The target is an acylphosphatase from Planctomycetota.

Target sequence: MNESSEETGRRLRVIYHGRVQGVGFRFTTASLARRYPVVGYVRNVPNGTVELVVEGEAGAVDEFLQAIERTFRGYIHNWDVVELPPGERFERFEIRY

Starting nanobody, numbered sequentially along the chain: QVQLQESGGGLVMTGGSLRLSCAVSGRSILNLTMAWFRQAPGKEREFVSGMRWATGVTYSADSVKDRFTISRDKTKNTVYLQMNSLKPEDTAVYYCAASNSFLTPLGPDPEEYDYWGQGTQVTVSS

The predicted pose of the binder on its target:
Amino acid sequence: MNESSEETGRRLRVIYHGRVQGVGFRFTTASLARRYPVVGYVRNVPNGTVELVVEGEAGAVDEFLQAIERTFRGYIHNWDVVELPPGERFERFEIRY
Amino acid sequence: QVQLQESGGGLVMTGGSLRLSCAVSGRSILNLTMAWFRQAPGKEREFVSGMRWATGVTYSADSVKDRFTISRDKTKNTVYLQMNSLKPEDTAVYYCAASNSFLTPLGPDPEEYDYWGQGTQVTVSS
């Protein structure tokens, strides 16, 4: 009985902590996003963290997040995840400044 | 910190059903990867089923995937394991586990899980 909103999509905000700026994180994340049917953005935050907002089907979002974390294992020290309410529609995945 | 408390174990006949519950308390549950493990006497702790809370993505061991279902209730911060068509080989202590890591693959390695409940006994009689 898994026919809830989980199958229609997920919209998550992830904040990555660690050695995540100046290491190609945004570029690599955007490159990875092309392999999954996800939209949203990634940006550097002035406090030294990286913000990712991602929207897509639950499985695609899950696989995308795992790919990021496998690529940057050792750089990511911690993360925060929140589910975002419906809001801004994204047409593509992009780097924001 | 995260605390996990299992309930719902007991004695059941072969072919019967049980639903285990794992109440989660502490800080944000959205960061968690949740799993059920089981351990029969004299055996290693064995992965049963897991779920990423934020995405709802699940994975179950092949031995149980057509009989057991992991699910969640977001309003109660509770994870469930619905066990149907129970067999004597399902007899074990069942543990709820959680990792404070979205990195944790859904899969069998208990060393990837940071938090554990105390376990609930499930006994399936012939």

Every structure and outcome here is a computed prediction, with no affinity measurement behind it.

## Candidate 1: P110Q

Pro110, in the nanobody's CDR3, has no stable contact with the target. Replacing it with glutamine makes little difference in silico. Gln110 does not engage the target either, and the starting design remains the parent sequence.

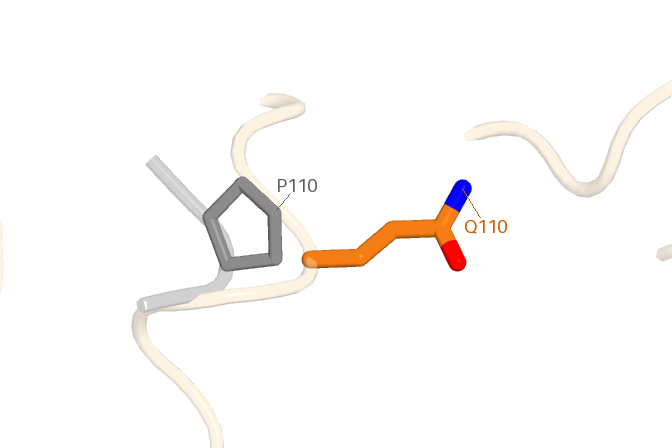
P110Q, with the old side chain in gray and the new in orange; target residues, blue in these close-ups, are too distant to appear. Here and below, any dashes link polar atoms that lie close in one sampled model; some don't hold up in repeat predictions, and the text doesn't count them.

## Candidate 2: P105S

Also in CDR3, Pro105 only grazes the target's Gln66. The calculation favors serine here, and P105S joins the parent sequence. Ser105 makes no lasting contact, and framework Arg72 loses its salt bridge to target Glu6, so the contacts don't explain the gain. Removing proline's backbone constraint may let the loop settle more comfortably.

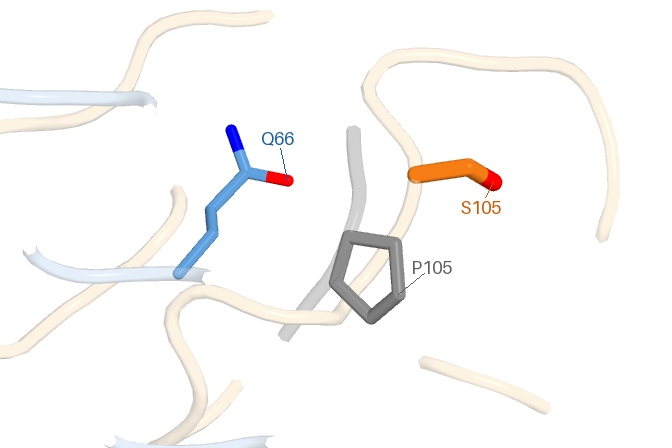
P105S beside the target's Gln66.

## Candidate 3: W53G

This substitution removes a bulky CDR2 tryptophan that has no steady hold on the target. The candidate outperforms its parent in silico, so W53G is carried forward.

Gly53 makes no contact itself, but CDR1's Arg27 gains hydrogen bonds to target Asn78 and the Trp79 backbone, plus a salt bridge to Asp80. Meanwhile, the binder's Asn31 loses its bond to the Trp79 backbone, and its Leu103 leaves Gln66. Shedding the large ring may let the neighboring loops rearrange against the target's strand.

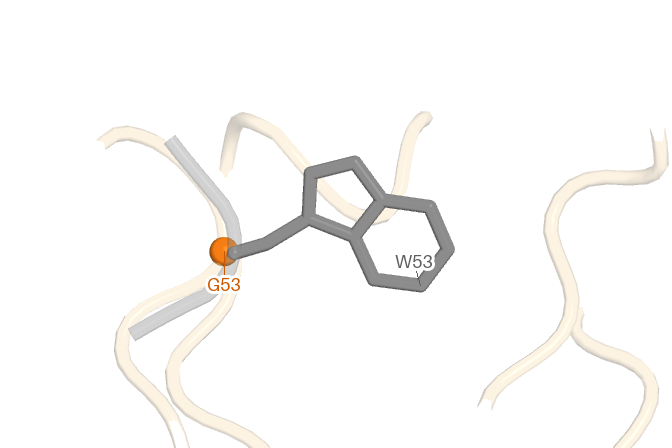
W53G, with no target residue near enough to show.

## Candidate 4: N31G

Asn31, in CDR1, rests against target Asp80 and hydrogen-bonds to the Val81 backbone. With glycine in its place, the calculation shows no clear preference, and the parent stays. Gly31 merely brushes Trp79, while binder Leu103 regains Gln66. The asparagine's hydrogen bond appears dispensable.

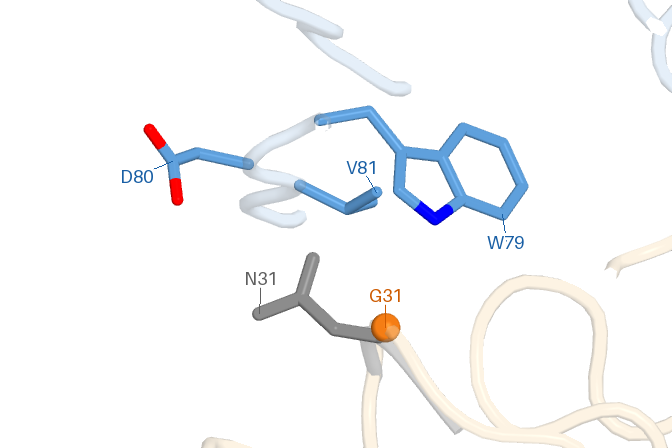
N31G near target Trp79, Asp80 and Val81.

## Candidate 5: L30G

Next door, Leu30 lies against the target's Val82. The glycine variant underperforms by a wide margin in silico. Gly30 scarcely reaches Val81, and hydrogen bonds vanish elsewhere: from binder Arg27 to Asn78, and from Ser101 and the Phe102 backbone to Glu69. Leucine's hydrophobic contact probably anchors CDR1 and steadies the wider interface.

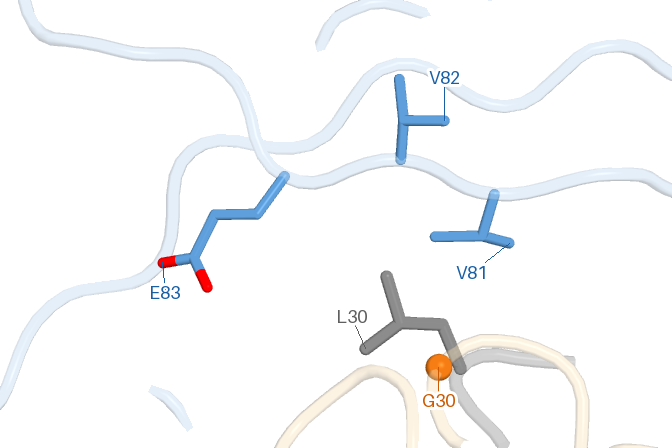
L30G alongside target Val81, Val82 and Glu83.

## Candidate 6: N31Y

Here tyrosine replaces the binder's Asn31, which contacts Asp80 and the Val81 backbone. The calculation strongly disfavors it. Tyr31 leans on Asp80 and Val81 without the hydrogen bond, and binder Arg27 loses its links to Asn78, Trp79 and Asp80. Since glycine is tolerated, the likely problem is the ring's bulk displacing CDR1.

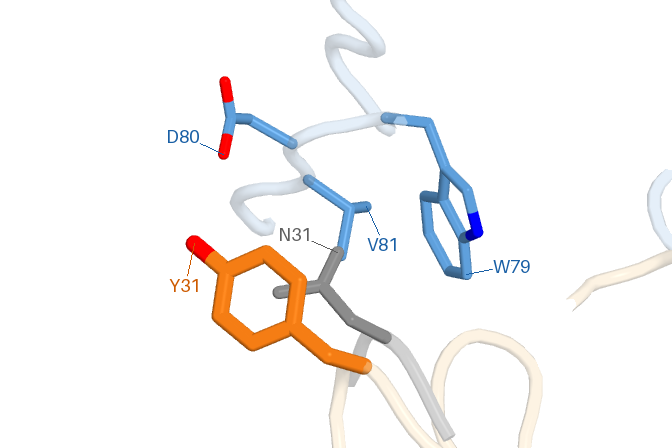
N31Y with the target's Trp79, Asp80 and Val81.

## Candidate 7: V57T

CDR2's Val57 sits against Ala58 and Asp62 on a target helix. Threonine, similar in shape but polar, underperforms the parent in silico. It makes only glancing contact with those residues, suggesting that trading a methyl for a hydroxyl loosens the packing in this parent.

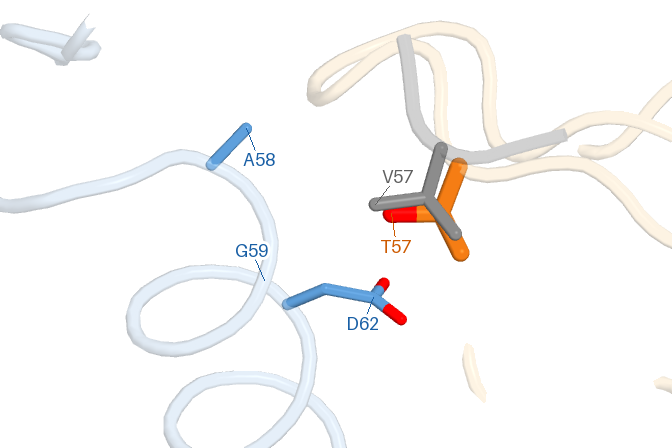
V57T facing target Ala58, Gly59 and Asp62.

## Candidate 8: T55D

Thr55, in CDR2, nestles against target Val61 and Asp62, hydrogen-bonds to Asp62, and uses its backbone to bond with Arg10. Aspartate is heavily disfavored, and the calculation cannot place the nanobody with confidence. With no reliable contacts to read, a plausible cause is repulsion between the new carboxylate and Asp62.

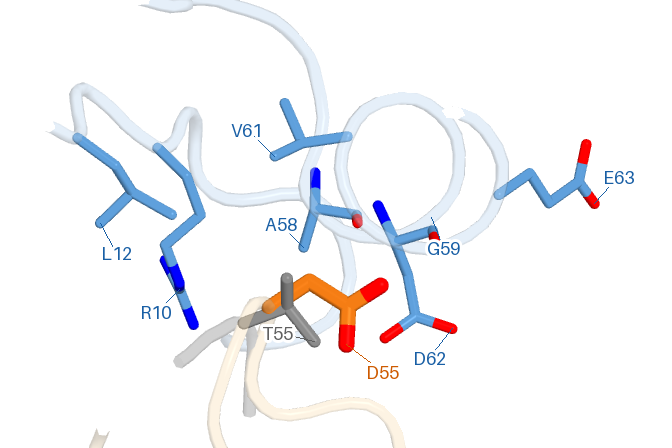
T55D laid onto the parent's pose, among target residues including Arg10, Val61 and Asp62.

## Candidate 9: G53A

Alanine adds a methyl group at the binder's Gly53, which has no regular target contact. In silico the result is a draw, and glycine stays. Ala53 also stands clear of the target, although binder Arg27 loses its Asp80 salt bridge. Either small residue seems to suit this position.

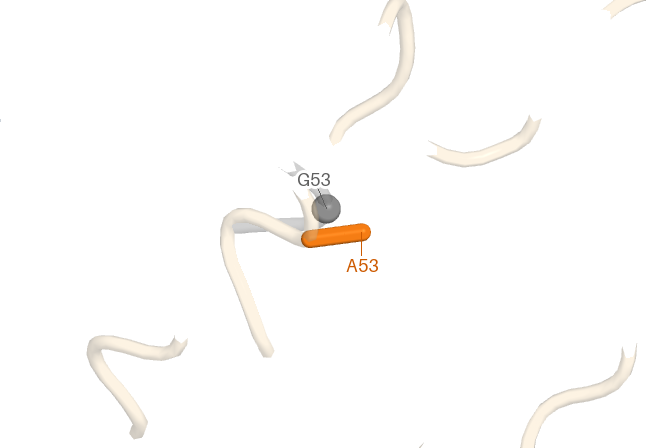
G53A, with no target residue within drawing range.

## Candidate 10: R52N

Arg52, in CDR2, presses against target Asp62 and forms a salt bridge with it. The asparagine candidate underperforms badly in silico. Asn52 still hydrogen-bonds to Asp62, but binder Phe102 slips off Gln66. A short, neutral amide apparently cannot replace arginine's reach and charge beside this acidic helix.

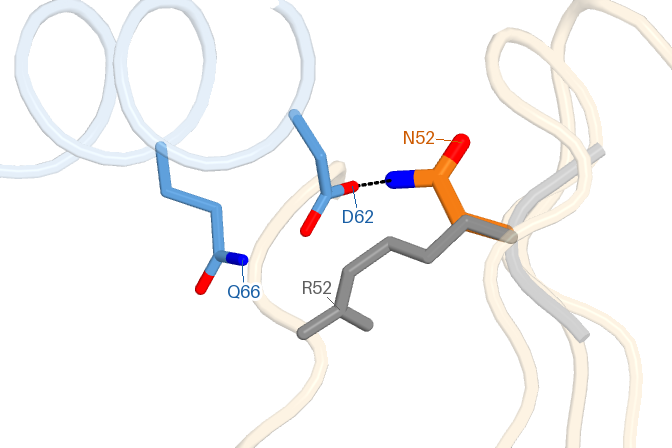
R52N near the target's Asp62 and Gln66.

## Candidate 11: T55Q

Glutamine now replaces the binder's Thr55, which contacts Arg10, Val61 and Asp62. The calculation rates the two about equally, leaving the parent unchanged. Gln55 preserves the hydrogen bonds to Arg10 and Asp62 and packs against Leu65 instead of Val61. This site seems to accept a longer neutral hydrogen-bond donor, which supports charge as aspartate's problem.

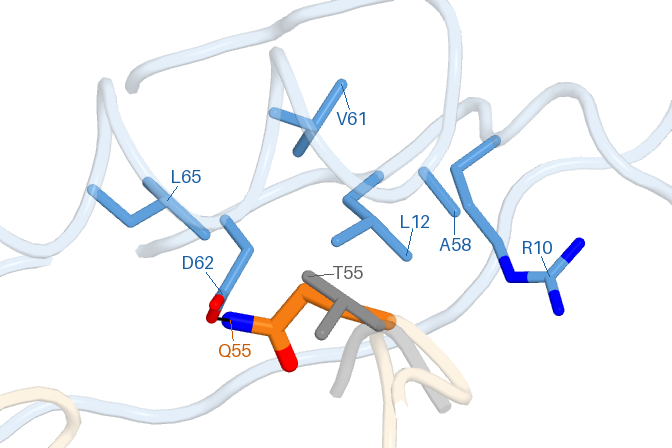
T55Q amid target residues including Arg10, Val61, Asp62 and Leu65.

## Candidate 12: V57L

This substitution enlarges the binder's Val57, which rests on Ala58 and Asp62. Leucine runs level with the parent in silico and is not retained. It keeps both contacts and extends to target Gly59, so there appears to be room for more hydrocarbon but little reward.

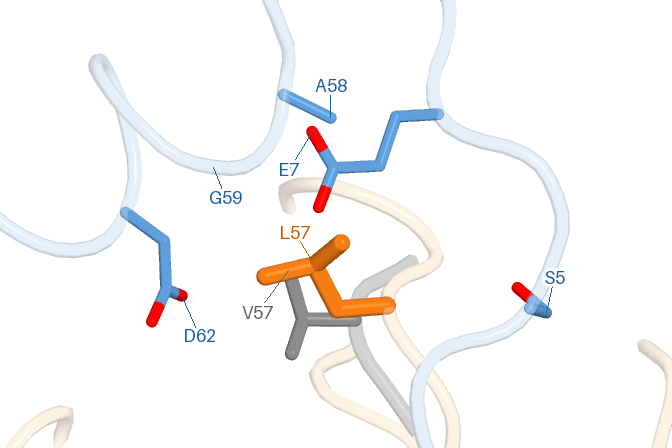
V57L beside target residues including Ala58, Gly59 and Asp62.

## Candidate 13: P110Q

Binder Pro110, still without a stable target contact, is changed to glutamine in a parent that now carries W53G/P105S. The calculation favors this candidate, which becomes the parent sequence.

Gln110 stays off the target. Elsewhere in CDR3, Leu103 gains contact with Gln66, while the backbones of Asn100 and Leu103 lose hydrogen bonds to Trp79 and Glu69. The same shifts occur with V57L without benefit, so they don't explain the result. Given candidate 1, the effect may depend on the earlier substitutions.

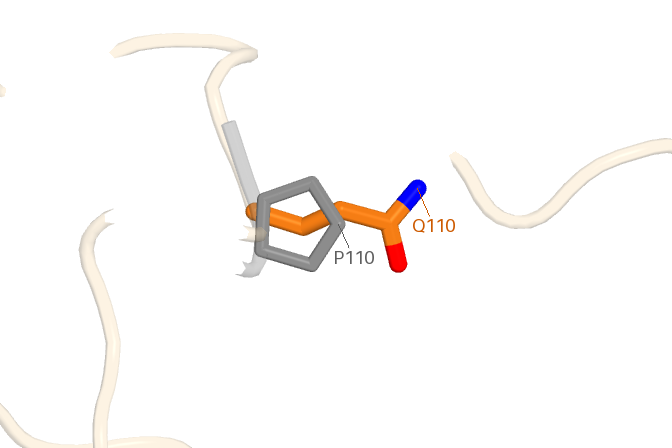
P110Q, with no target residue close enough to draw.

## Candidate 14: L32F

Leu32, in CDR1, has no persistent contact with the target. Phenylalanine is neither favored nor disfavored, and leucine stays. Phe32 finds no partner either, and binder Leu103 picks up target Arg73 to no evident advantage.

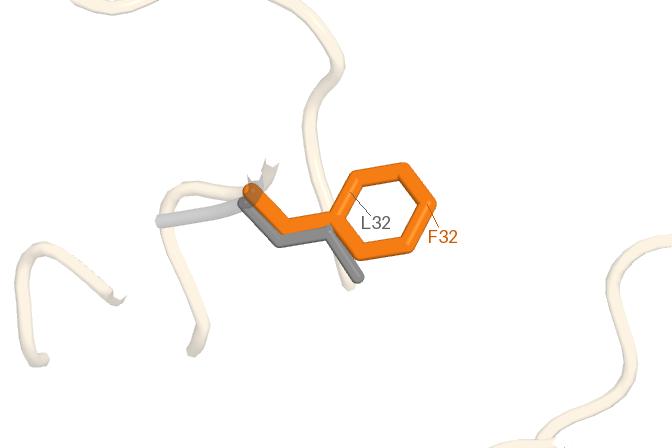
L32F, with no target residue in range.

## Candidate 15: N31D

In this parent, the binder's Asn31 hydrogen-bonds to the Val81 backbone. Its acidic counterpart, aspartate, underperforms in silico. Asp31 keeps that bond and adds one from its backbone to Trp79, but it also puts a negative charge against target Asp80. Repulsion probably outweighs the extra bond.

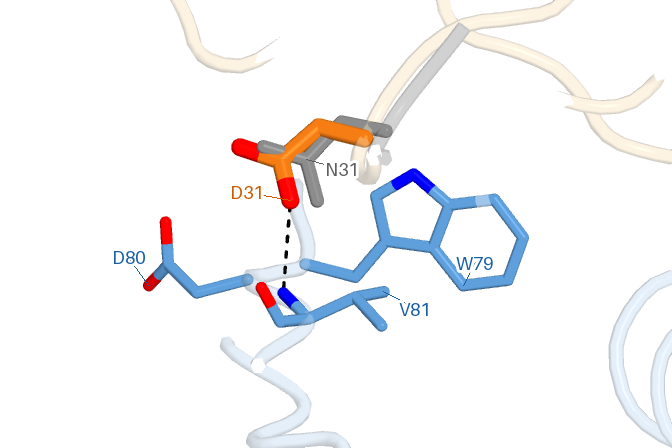
N31D next to target Trp79, Asp80 and Val81.

## Candidate 16: S101P

CDR3's Ser101 hydrogen-bonds to the target's Glu69. Proline in its place is disfavored by the calculation. Pro101 only skims Trp79, the neighboring Phe102 loses its backbone bond to Glu69, and binder Arg27 loses its Asp80 salt bridge. Proline cannot donate a hydrogen bond, and its rigid ring may also distort the loop.

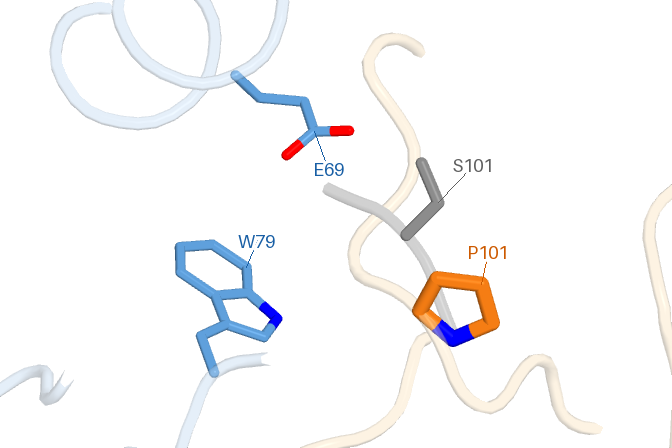
S101P with the target's Glu69 and Trp79.

## Candidate 17: V57T

Binder Val57 still lies against Ala58 and Asp62, and threonine is tried in the parent containing Gln110. The two finish about even in silico, so valine stays. Thr57 now hydrogen-bonds to Asp62, while binder Arg52 loses its salt bridge to that residue and Thr55 gains packing against Arg10 and Ala58. These changes may offset one another, which would explain why threonine costs less than in candidate 7.

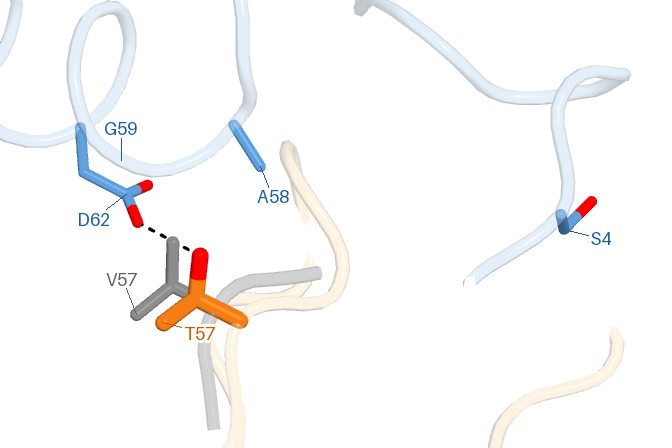
V57T near target Ser4, Ala58, Gly59 and Asp62.

## The final sequence

The best design is candidate 13, carrying W53G/P105S/P110Q: QVQLQESGGGLVMTGGSLRLSCAVSGRSILNLTMAWFRQAPGKEREFVSGMRGATGVTYSADSVKDRFTISRDKTKNTVYLQMNSLKPEDTAVYYCAASNSFLTSLGPDQEEYDYWGQGTQVTVSS

It far outperforms the starting nanobody in silico, and its interface is predicted with confidence.

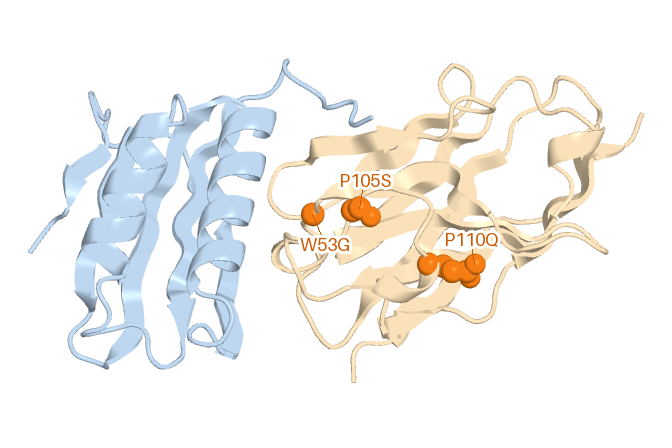
The final complex, with the target in pale blue, the binder in pale orange and the substituted side chains as orange spheres.

## What this target wants

The predictions favor a binder that grips both the target's strand from Asn78 to Glu83 and its helix from Ala58 to Arg70. Along the strand, they favor hydrophobic Leu30 against Val81 and Val82, and a small, uncharged residue at binder position 31. The binder's Arg27 and Lys74 pair with Asp80 and Glu83, though neither is varied here.

Along the helix, the calculation prefers positively charged Arg52 and a neutral hydrogen-bond donor at binder position 55, both facing Asp62. Valine or leucine is the safer choice at position 57. In CDR3, Ser101 donates a hydrogen bond to Glu69, while the untested Phe102 and Leu103 supply hydrophobic packing around Leu65, Gln66, Glu69, Arg70 and Trp79.

The predictions argue against acidic side chains beside target Asp62 or Asp80, an aromatic ring at binder position 31, proline at 101, and stripping back Leu30 or Arg52. With those contacts preserved, the predicted gains come from positions with little or no direct contact: a small residue at 53, serine at 105 and, with those two in place, glutamine at 110.